# Side-chain swaps in a minibinder against a Bacillota zinc-binding protein

Target, a zinc-binding protein from Bacillota (possibly a single domain of it): MSNCDCGCSSAPVLFFSCSGGSNVGQIANDVCRQLTMDGQGKLFCLAGVGGKIGSFVEKAKDGSKVIVIDGCNLHCARKILENADIPINTHIVLTDLGVAKNNNLINEQTVIHENKVKILQIIMENNK

Starting design, a 92-residue minibinder: SSASAEDELDERLMRVILNDLKRLANQAGDQELAASIQAILENKEFSFDRLEARFQRFKDKYGDEEEFRPYIEVLERDLRQLRERIRRRRSQ

Backbone model:
């Protein structure tokens, strides 16, 4: 009867996303928000890391699996984590996956879904 | 161990697809279907047959509506890919 599914016995998964003013930045954020609601990890505050708020930095270093999703090759999210000496388990750049960059900030759900599935597959392959 | 890792990926993909289908059911105002999907998620009763049944119910009821058709096409592709992943493991 008891199904002890204690998530505290495994490393938490933290998502950090670009939040820039482009479609790809917003897709990165949309994907991380939906993956969080889907129970795949927890979207964490990139601004808190960038501002070096100690509790965010310490949580990200405390054995967590850190997934960073940038929209484009500027690598803004990655650079913020690197500046705080946070190790990164998986780094994904949406333009490297073939997503064309534009200025549309509100993305279609099909686009978010497709990228969410692709990103989850990459994350799982890198956990080998 | 390798089989366990592939089973975990399939289960996580099913969870993502089920959550997306639940969001679509809510958008359509179909609270009965949304609740049926939520029960699968809460009870962790993941199977391809259960997922496919809920998808087919949504498609049968809403598949002709322009609002949902592109999303149905994407989910149908994902289900085909997931079925092939599961079939390959059973044949190994």
């Amino acid at each position: 009867m008891s199904n002890c599914d204690c998530g505290c016995s495994s490393a938490p998964v933290l998502f950090f996303s670009c939040s820039g003013g482009s479609n790809v930045g917003q897709i990165a954020n949309d994907v991380c928000r939906q993956l969080t609601m889907d129970g795949q990890g927890k979207l964490f505050c990139l601004a808190g890391v960038g501002g070096k708020i100690g509790s965010f930095v310490e949580k990200a270093k405390d054995g967590s699996k850190v997934i960073v999703i940038d929209g484009c090759n500027l690598h803004c999210a990655r650079k913020i984590l690197e500046n705080a000496d946070i190790p990164i388990n998986t780094h994904i750049v949406l333009t490297d996956l073939g997503v064309a960059k534009n200025n549309n900030l509100i993305n279609e759900q099909t686009v978010i879904h497709e990228n969410k599935v692709k990103i989850l597959q990459i994350i799982m392959e890198n956990n080998k | 161990s390798s089989a366990s890792a592939e089973d975990e990926l399939d289960e996580r993909l099913m969870r993502v697809i089920l959550n997306d289908l639940k969001r679509l059911a809510n958008q359509a105002g179909d609270q009965e279907l949304a609740a049926s999907i939520q029960a699968i998620l809460e009870n962790k009763e993941f199977s391809f047959d259960r997922l496919e049944a809920r998808f087919q119910r949504f498609k049968d009821k809403y598949g002709d509506e322009e609002e949902f058709r592109p999303y149905i096409e994407v989910l149908e592709r994902d289900l085909r890919q997931l079925r092939e992943r599961i079939r390959r493991r059973r044949s190994q």

The site combines the target's helical stretch from Q109 to M124 with a neighbouring patch around D38 and the loop residue Q40. Helix 1 of the binder spans both, while helix 4 lies against target Q109, T110, H113 and E114.

Every structure, and every gain, loss or tie described here, is computed rather than measured. Each mutant is made from and compared with the template, meaning the best design so far. Swaps always refer to binder residues.

## N19K + V74Q

Predicted binding after N19K + V74Q is far worse than that of the template. In the template, N19 on helix 1 rests against target D38, and V74 on helix 4 packs against target T110, H113 and E114. The mutant has no reliable modelled pose. Polar glutamine may be a poor substitute for valine here, but the effects of the two swaps cannot be separated.

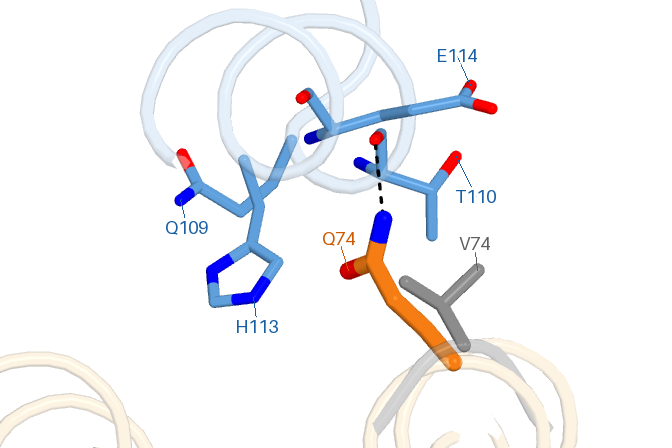
V74Q beside target Q109, T110, H113 and E114, with the old side chain gray, the new one orange and target residues blue. Throughout, dashed lines are the polar contacts of just the one model drawn; the text follows the consensus of the predictions, so the two can differ.

## R77Y

Carrying R77Y, the modelled complex appears far less stable than the template's. R77 on helix 4 forms a salt bridge with target E114, which uncharged tyrosine cannot reproduce. The mutant cannot be placed on the target with confidence, suggesting that this charge pair helps hold helix 4 in position.

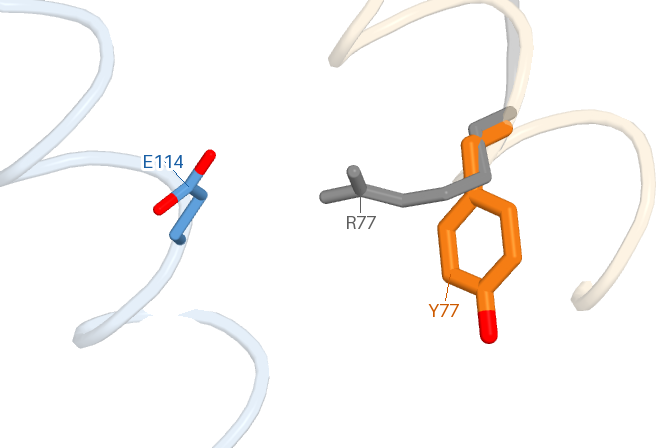
R77Y with target E114.

## R23V

The R23V mutant's predicted affinity is about the same as the template's. R23 on helix 1 makes a salt bridge with target D38 but also lies near the like charge of target K116. Valine keeps no steady contact, so losing the attraction may be offset by relieving the repulsion. Elsewhere, binder R12 gains a backbone hydrogen bond with target Q40, L13 meets target V117, and V16 leaves Q40. The swap is not kept.

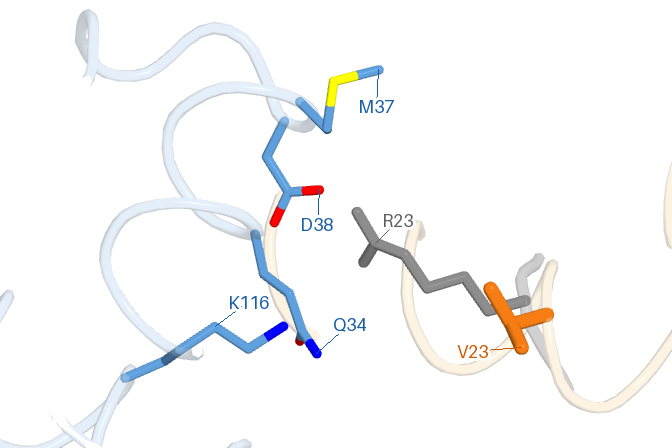
R23V with target Q34, M37, D38 and K116.

## D78K

Applied to the template, D78K is predicted to be highly detrimental to binding. D78 on helix 4 hydrogen-bonds to target H113. Lysine is longer, oppositely charged and unable to accept a hydrogen bond, and no credible pose emerges. Loss of the histidine's partner is a plausible cause.

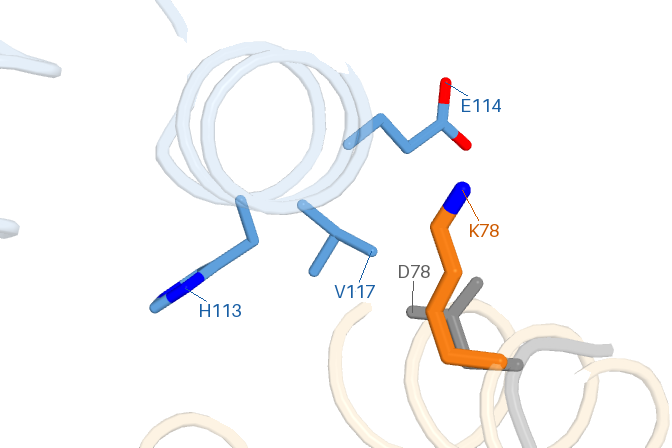
D78K with target H113, E114 and V117.

## D20H

With D20H included, the binder is expected to fall far short of the template. D20 on helix 1 packs against and hydrogen-bonds to target H113 and forms a salt bridge with target K116, although it sits close to the acidic target D38. The histidine mutant has no dependable pose, which suggests that the short carboxylate's interactions outweigh that repulsion.

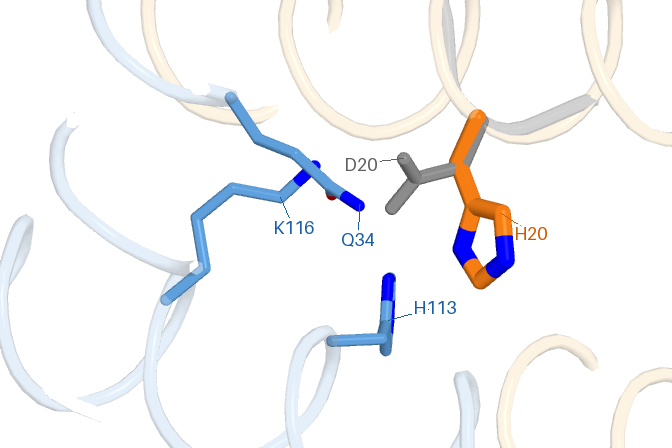
D20H, laid onto the earlier design's pose, with target Q34, H113 and K116.

## L75Y

Relative to the template, L75Y is predicted to favor complex formation strongly. On helix 4, tyrosine packs against target H113 just as leucine did. Binder Y71 loses its own contact with H113, and R12 gains a backbone hydrogen bond with target Q40. An aromatic ring may suit the histidine, but these modest changes do not explain so large a gain. This mutant becomes the template.

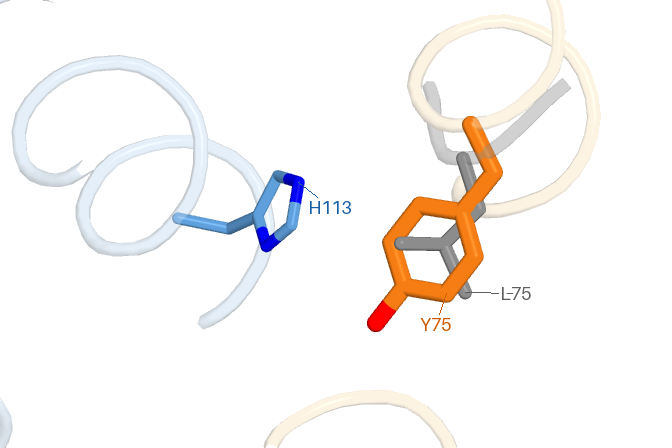
L75Y with target H113.

## A5P

Computed binding after A5P is better than that of the template. A5, near the start of helix 1, has no steady target contact, and proline only grazes target M124. Binder D20 gains a hydrogen bond to target Q109, while R12 loses its backbone bond with Q40. Proline is often tolerated in a helix's first turn and may stiffen this end, though the contacts leave the cause open. A5P joins L75Y in the template.

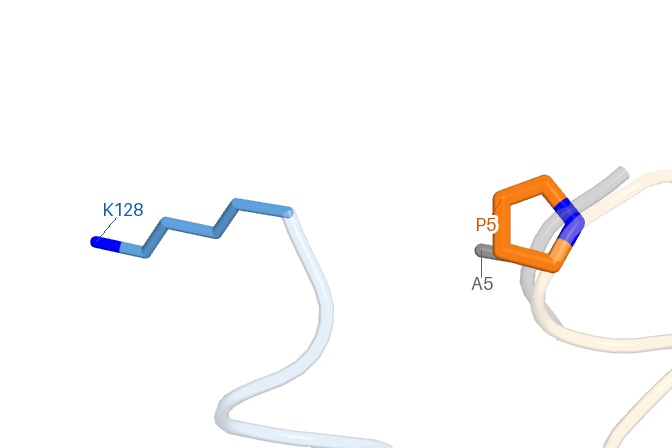
A5P with target K128.

## R12S + R15K

Carrying R12S + R15K, the complex is predicted to be less stable than the template's. R12 on helix 1 hydrogen-bonds to target Q40 and packs against Q40, L120 and M124. Serine keeps a hydrogen bond and the L120 contact but loses the other packing. Position 15 only brushes the target near D38 and Q40, whether arginine or lysine. Binder E8, L13 and D20 also lose contacts. Arginine's long reach at position 12 is the likelier loss, although neither swap is tested alone.

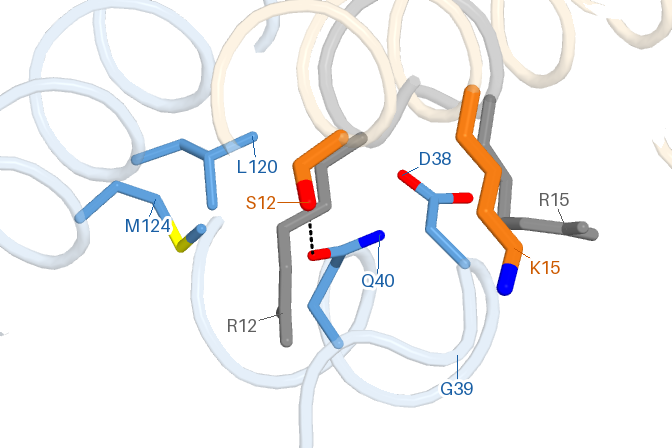
R12S + R15K with target D38, G39, Q40, L120 and M124.

## Y71M + Y75L

The Y71M + Y75L mutant's computed affinity is higher than the template's. On helix 4, Y71 packs against target Q109 and T110, and methionine keeps both while also reaching H113. Position 75 returns to leucine, which makes only slight contact with H113, and binder V74 now packs there too.

On helix 1, R12 regains its backbone bond with target Q40, R15 settles against Q40, and D20 is no longer close to target D38, although L13 and V16 each lose some packing. Flexible methionine may fit this surface better than a rigid ring, and tyrosine at 75 proves dispensable in its presence. Both swaps are carried forward, alongside A5P.

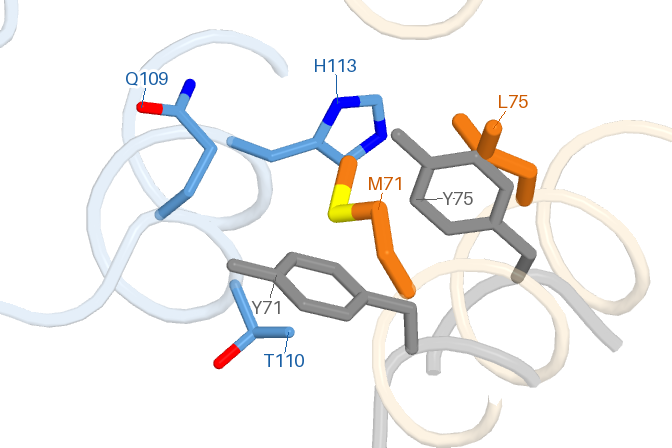
Y71M + Y75L with target Q109, T110 and H113.

## L9N

In this binder, L9N is predicted to be very damaging to binding. L9 on helix 1 packs against target Q121 and M124, whereas asparagine retains only M124. Binder E8 also leaves M124, and R12 and R15 stop packing against target Q40. A polar amide probably covers this largely hydrophobic patch poorly, loosening the nearby turns of helix 1.

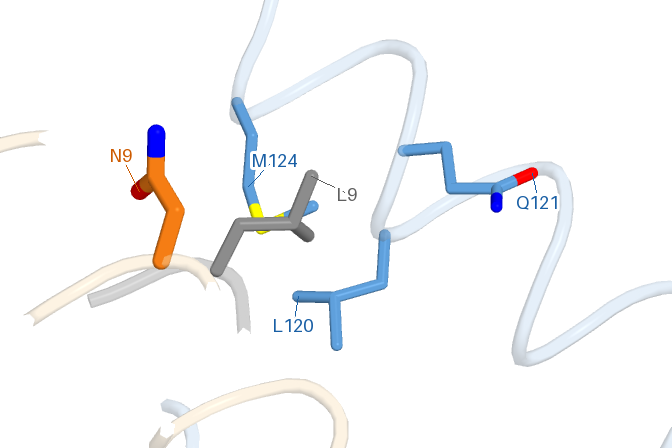
L9N with target L120, Q121 and M124.

## D78F

As long as D78F is included, the binder is expected to underperform the template by a wide margin. Phenylalanine packs against target H113, E114 and V117 but gives up the hydrogen bond to H113. Binder R12, R15 and D20 lose interactions with target Q40 or Q109 as well. Together with D78K, this suggests that the position needs a small hydrogen-bonding partner for the histidine, which extra packing does not replace.

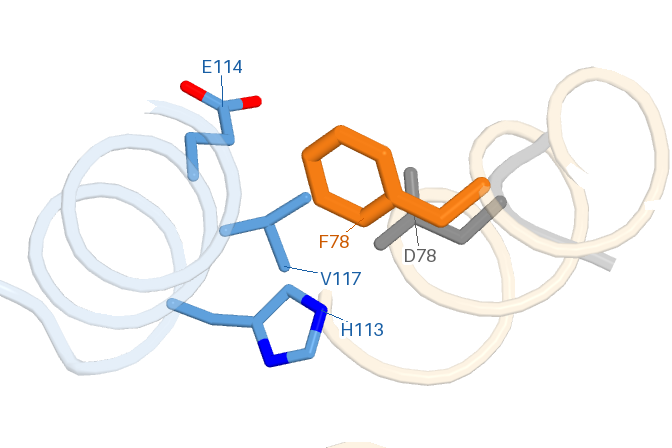
D78F with target H113, E114 and V117.

## S1N

Relative to the template, S1N seems to leave predicted complex formation essentially unaffected. The binder's terminal serine just skims target S9, and asparagine makes no steady contact. Binder R12 loses its packing on target M124 at no evident cost. The terminus appears peripheral, and the template stands.

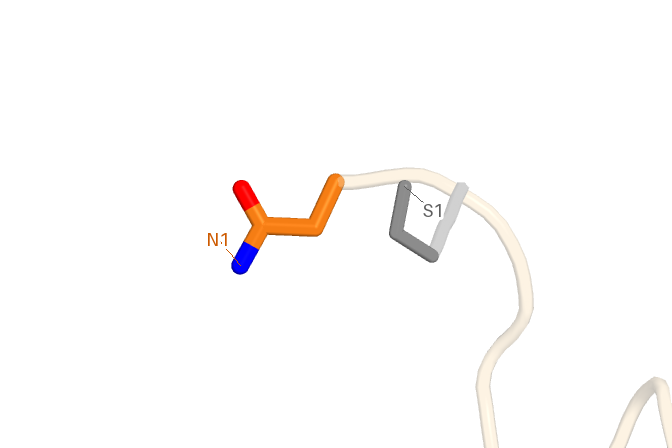
S1N, with the old binder laid onto the new pose and no target residue near enough to draw.

## R69Q + V74L

Modelled binding after R69Q + V74L is on par with that of the template. Position 69 on helix 4 has no steady target contact with either side chain. Leucine at 74 keeps valine's packing against target T110 and H113 and adds E114. The position thus seems to accept a larger aliphatic residue without clear benefit, and neither swap is kept.

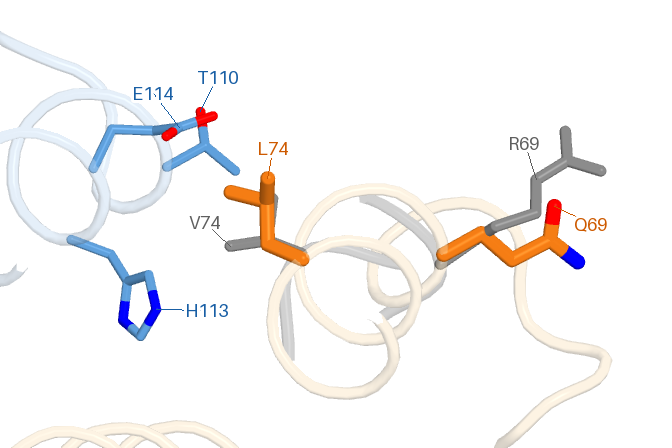
R69Q + V74L with target T110, H113 and E114.

## D20E + R23T

Carrying D20E + R23T, the computed complex appears less stable than the template's. Glutamate at 20 still hydrogen-bonds to target Q109 and packs against H113, but loses the hydrogen bond to H113 and the salt bridge with K116. Threonine at 23 gives up arginine's contacts with target Q34 and D38. Since R23V is neutral on an earlier template, the longer acid at 20 is the likelier cause, though it is not isolated.

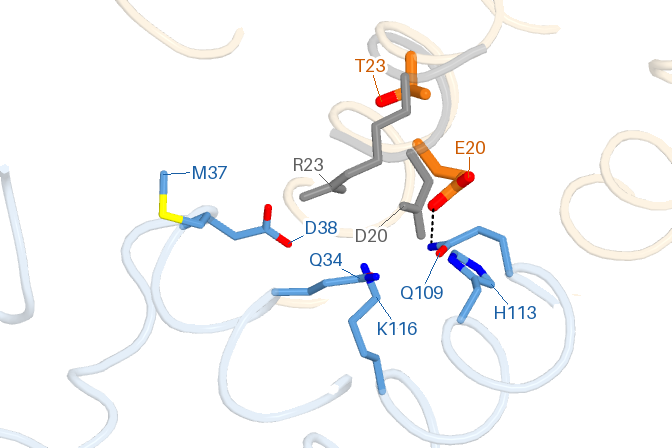
D20E + R23T with target Q34, M37, D38, Q109, H113 and K116.

## R15A + R23E

The R15A + R23E mutant's predicted affinity is lower than the template's. Alanine at 15 reduces the packing against target Q40 to a glancing contact, and binder R12 loses its backbone bond with Q40. Glutamate at 23 makes no steady contact, forfeiting the salt bridge with target D38. Thinner coverage of Q40, an added negative charge near D38, or both could be responsible.

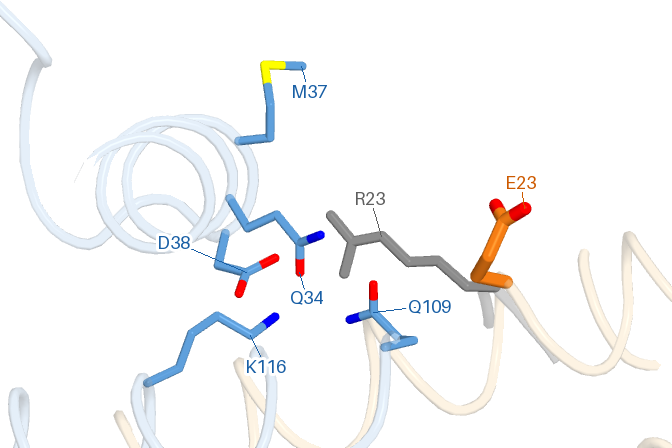
R23E with target Q34, M37, D38, Q109 and K116.

## D7E

Applied to the template, D7E is predicted to be neutral for binding. Neither acid at this helix 1 position holds a contact with the target, so the added length has nothing obvious to act on. The template is unchanged.

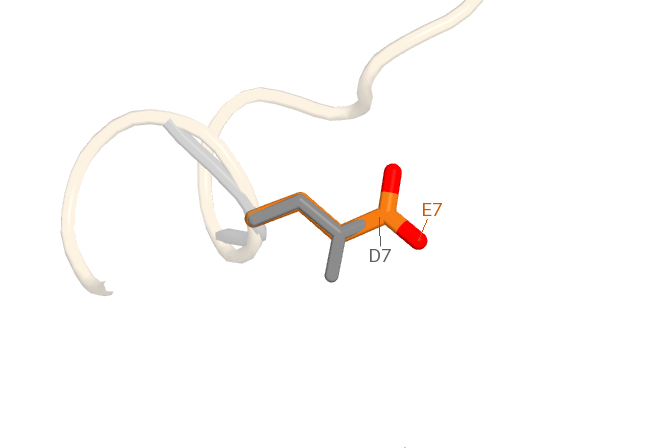
D7E, with no target residue near enough to draw.

## The resulting design and what the target asks of a binder

The best design is A5P + Y71M, with position 75 back at its original leucine. Its interface is modelled with confidence, and its predicted binding is far better than that of the starting design.

Final sequence: SSASPEDELDERLMRVILNDLKRLANQAGDQELAASIQAILENKEFSFDRLEARFQRFKDKYGDEEEFRPMIEVLERDLRQLRERIRRRRSQ

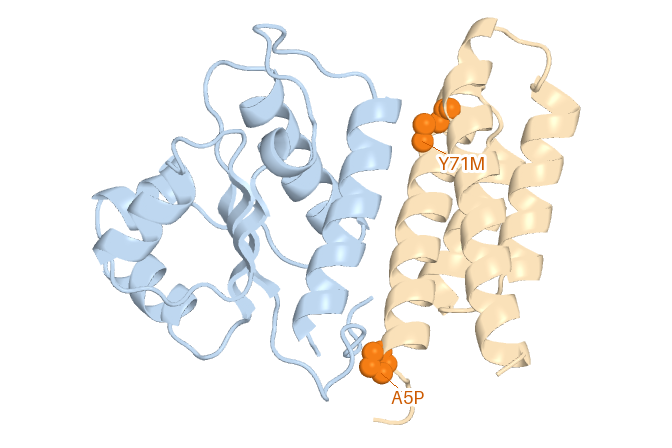
The whole final complex, with the target pale blue, the binder pale orange and side chains that differ from the start as orange spheres.

The predictions favor a binder that surrounds target H113 with both polar and nonpolar partners. Aspartates at binder positions 20 and 78 hydrogen-bond to it, with D20 also engaging target Q109 and K116. Methionine at 71 and valine or leucine at 74 supply the packing, and tyrosine at 75 helps in the design that still carries Y71. Arginine at 77 pairs with target E114.

Along helix 1, the predictions favor hydrophobic leucine at 9 against target Q121 and M124, probably a long arginine at 12 bridging Q40 and L120, and proline at 5. Binder positions 1, 7 and 69 tolerate the swaps tried, as does position 23 when changed alone to valine.

The swaps to avoid are those that replace the aspartates at 20 or 78, remove the charge at 77, or put a small polar residue at 9. The paired swaps also counsel caution over shortening R12 or R15, placing an acid at 23, and introducing lysine at 19 with glutamine at 74. Added contact alone does not bring better predicted binding when it costs a well-placed hydrogen bond.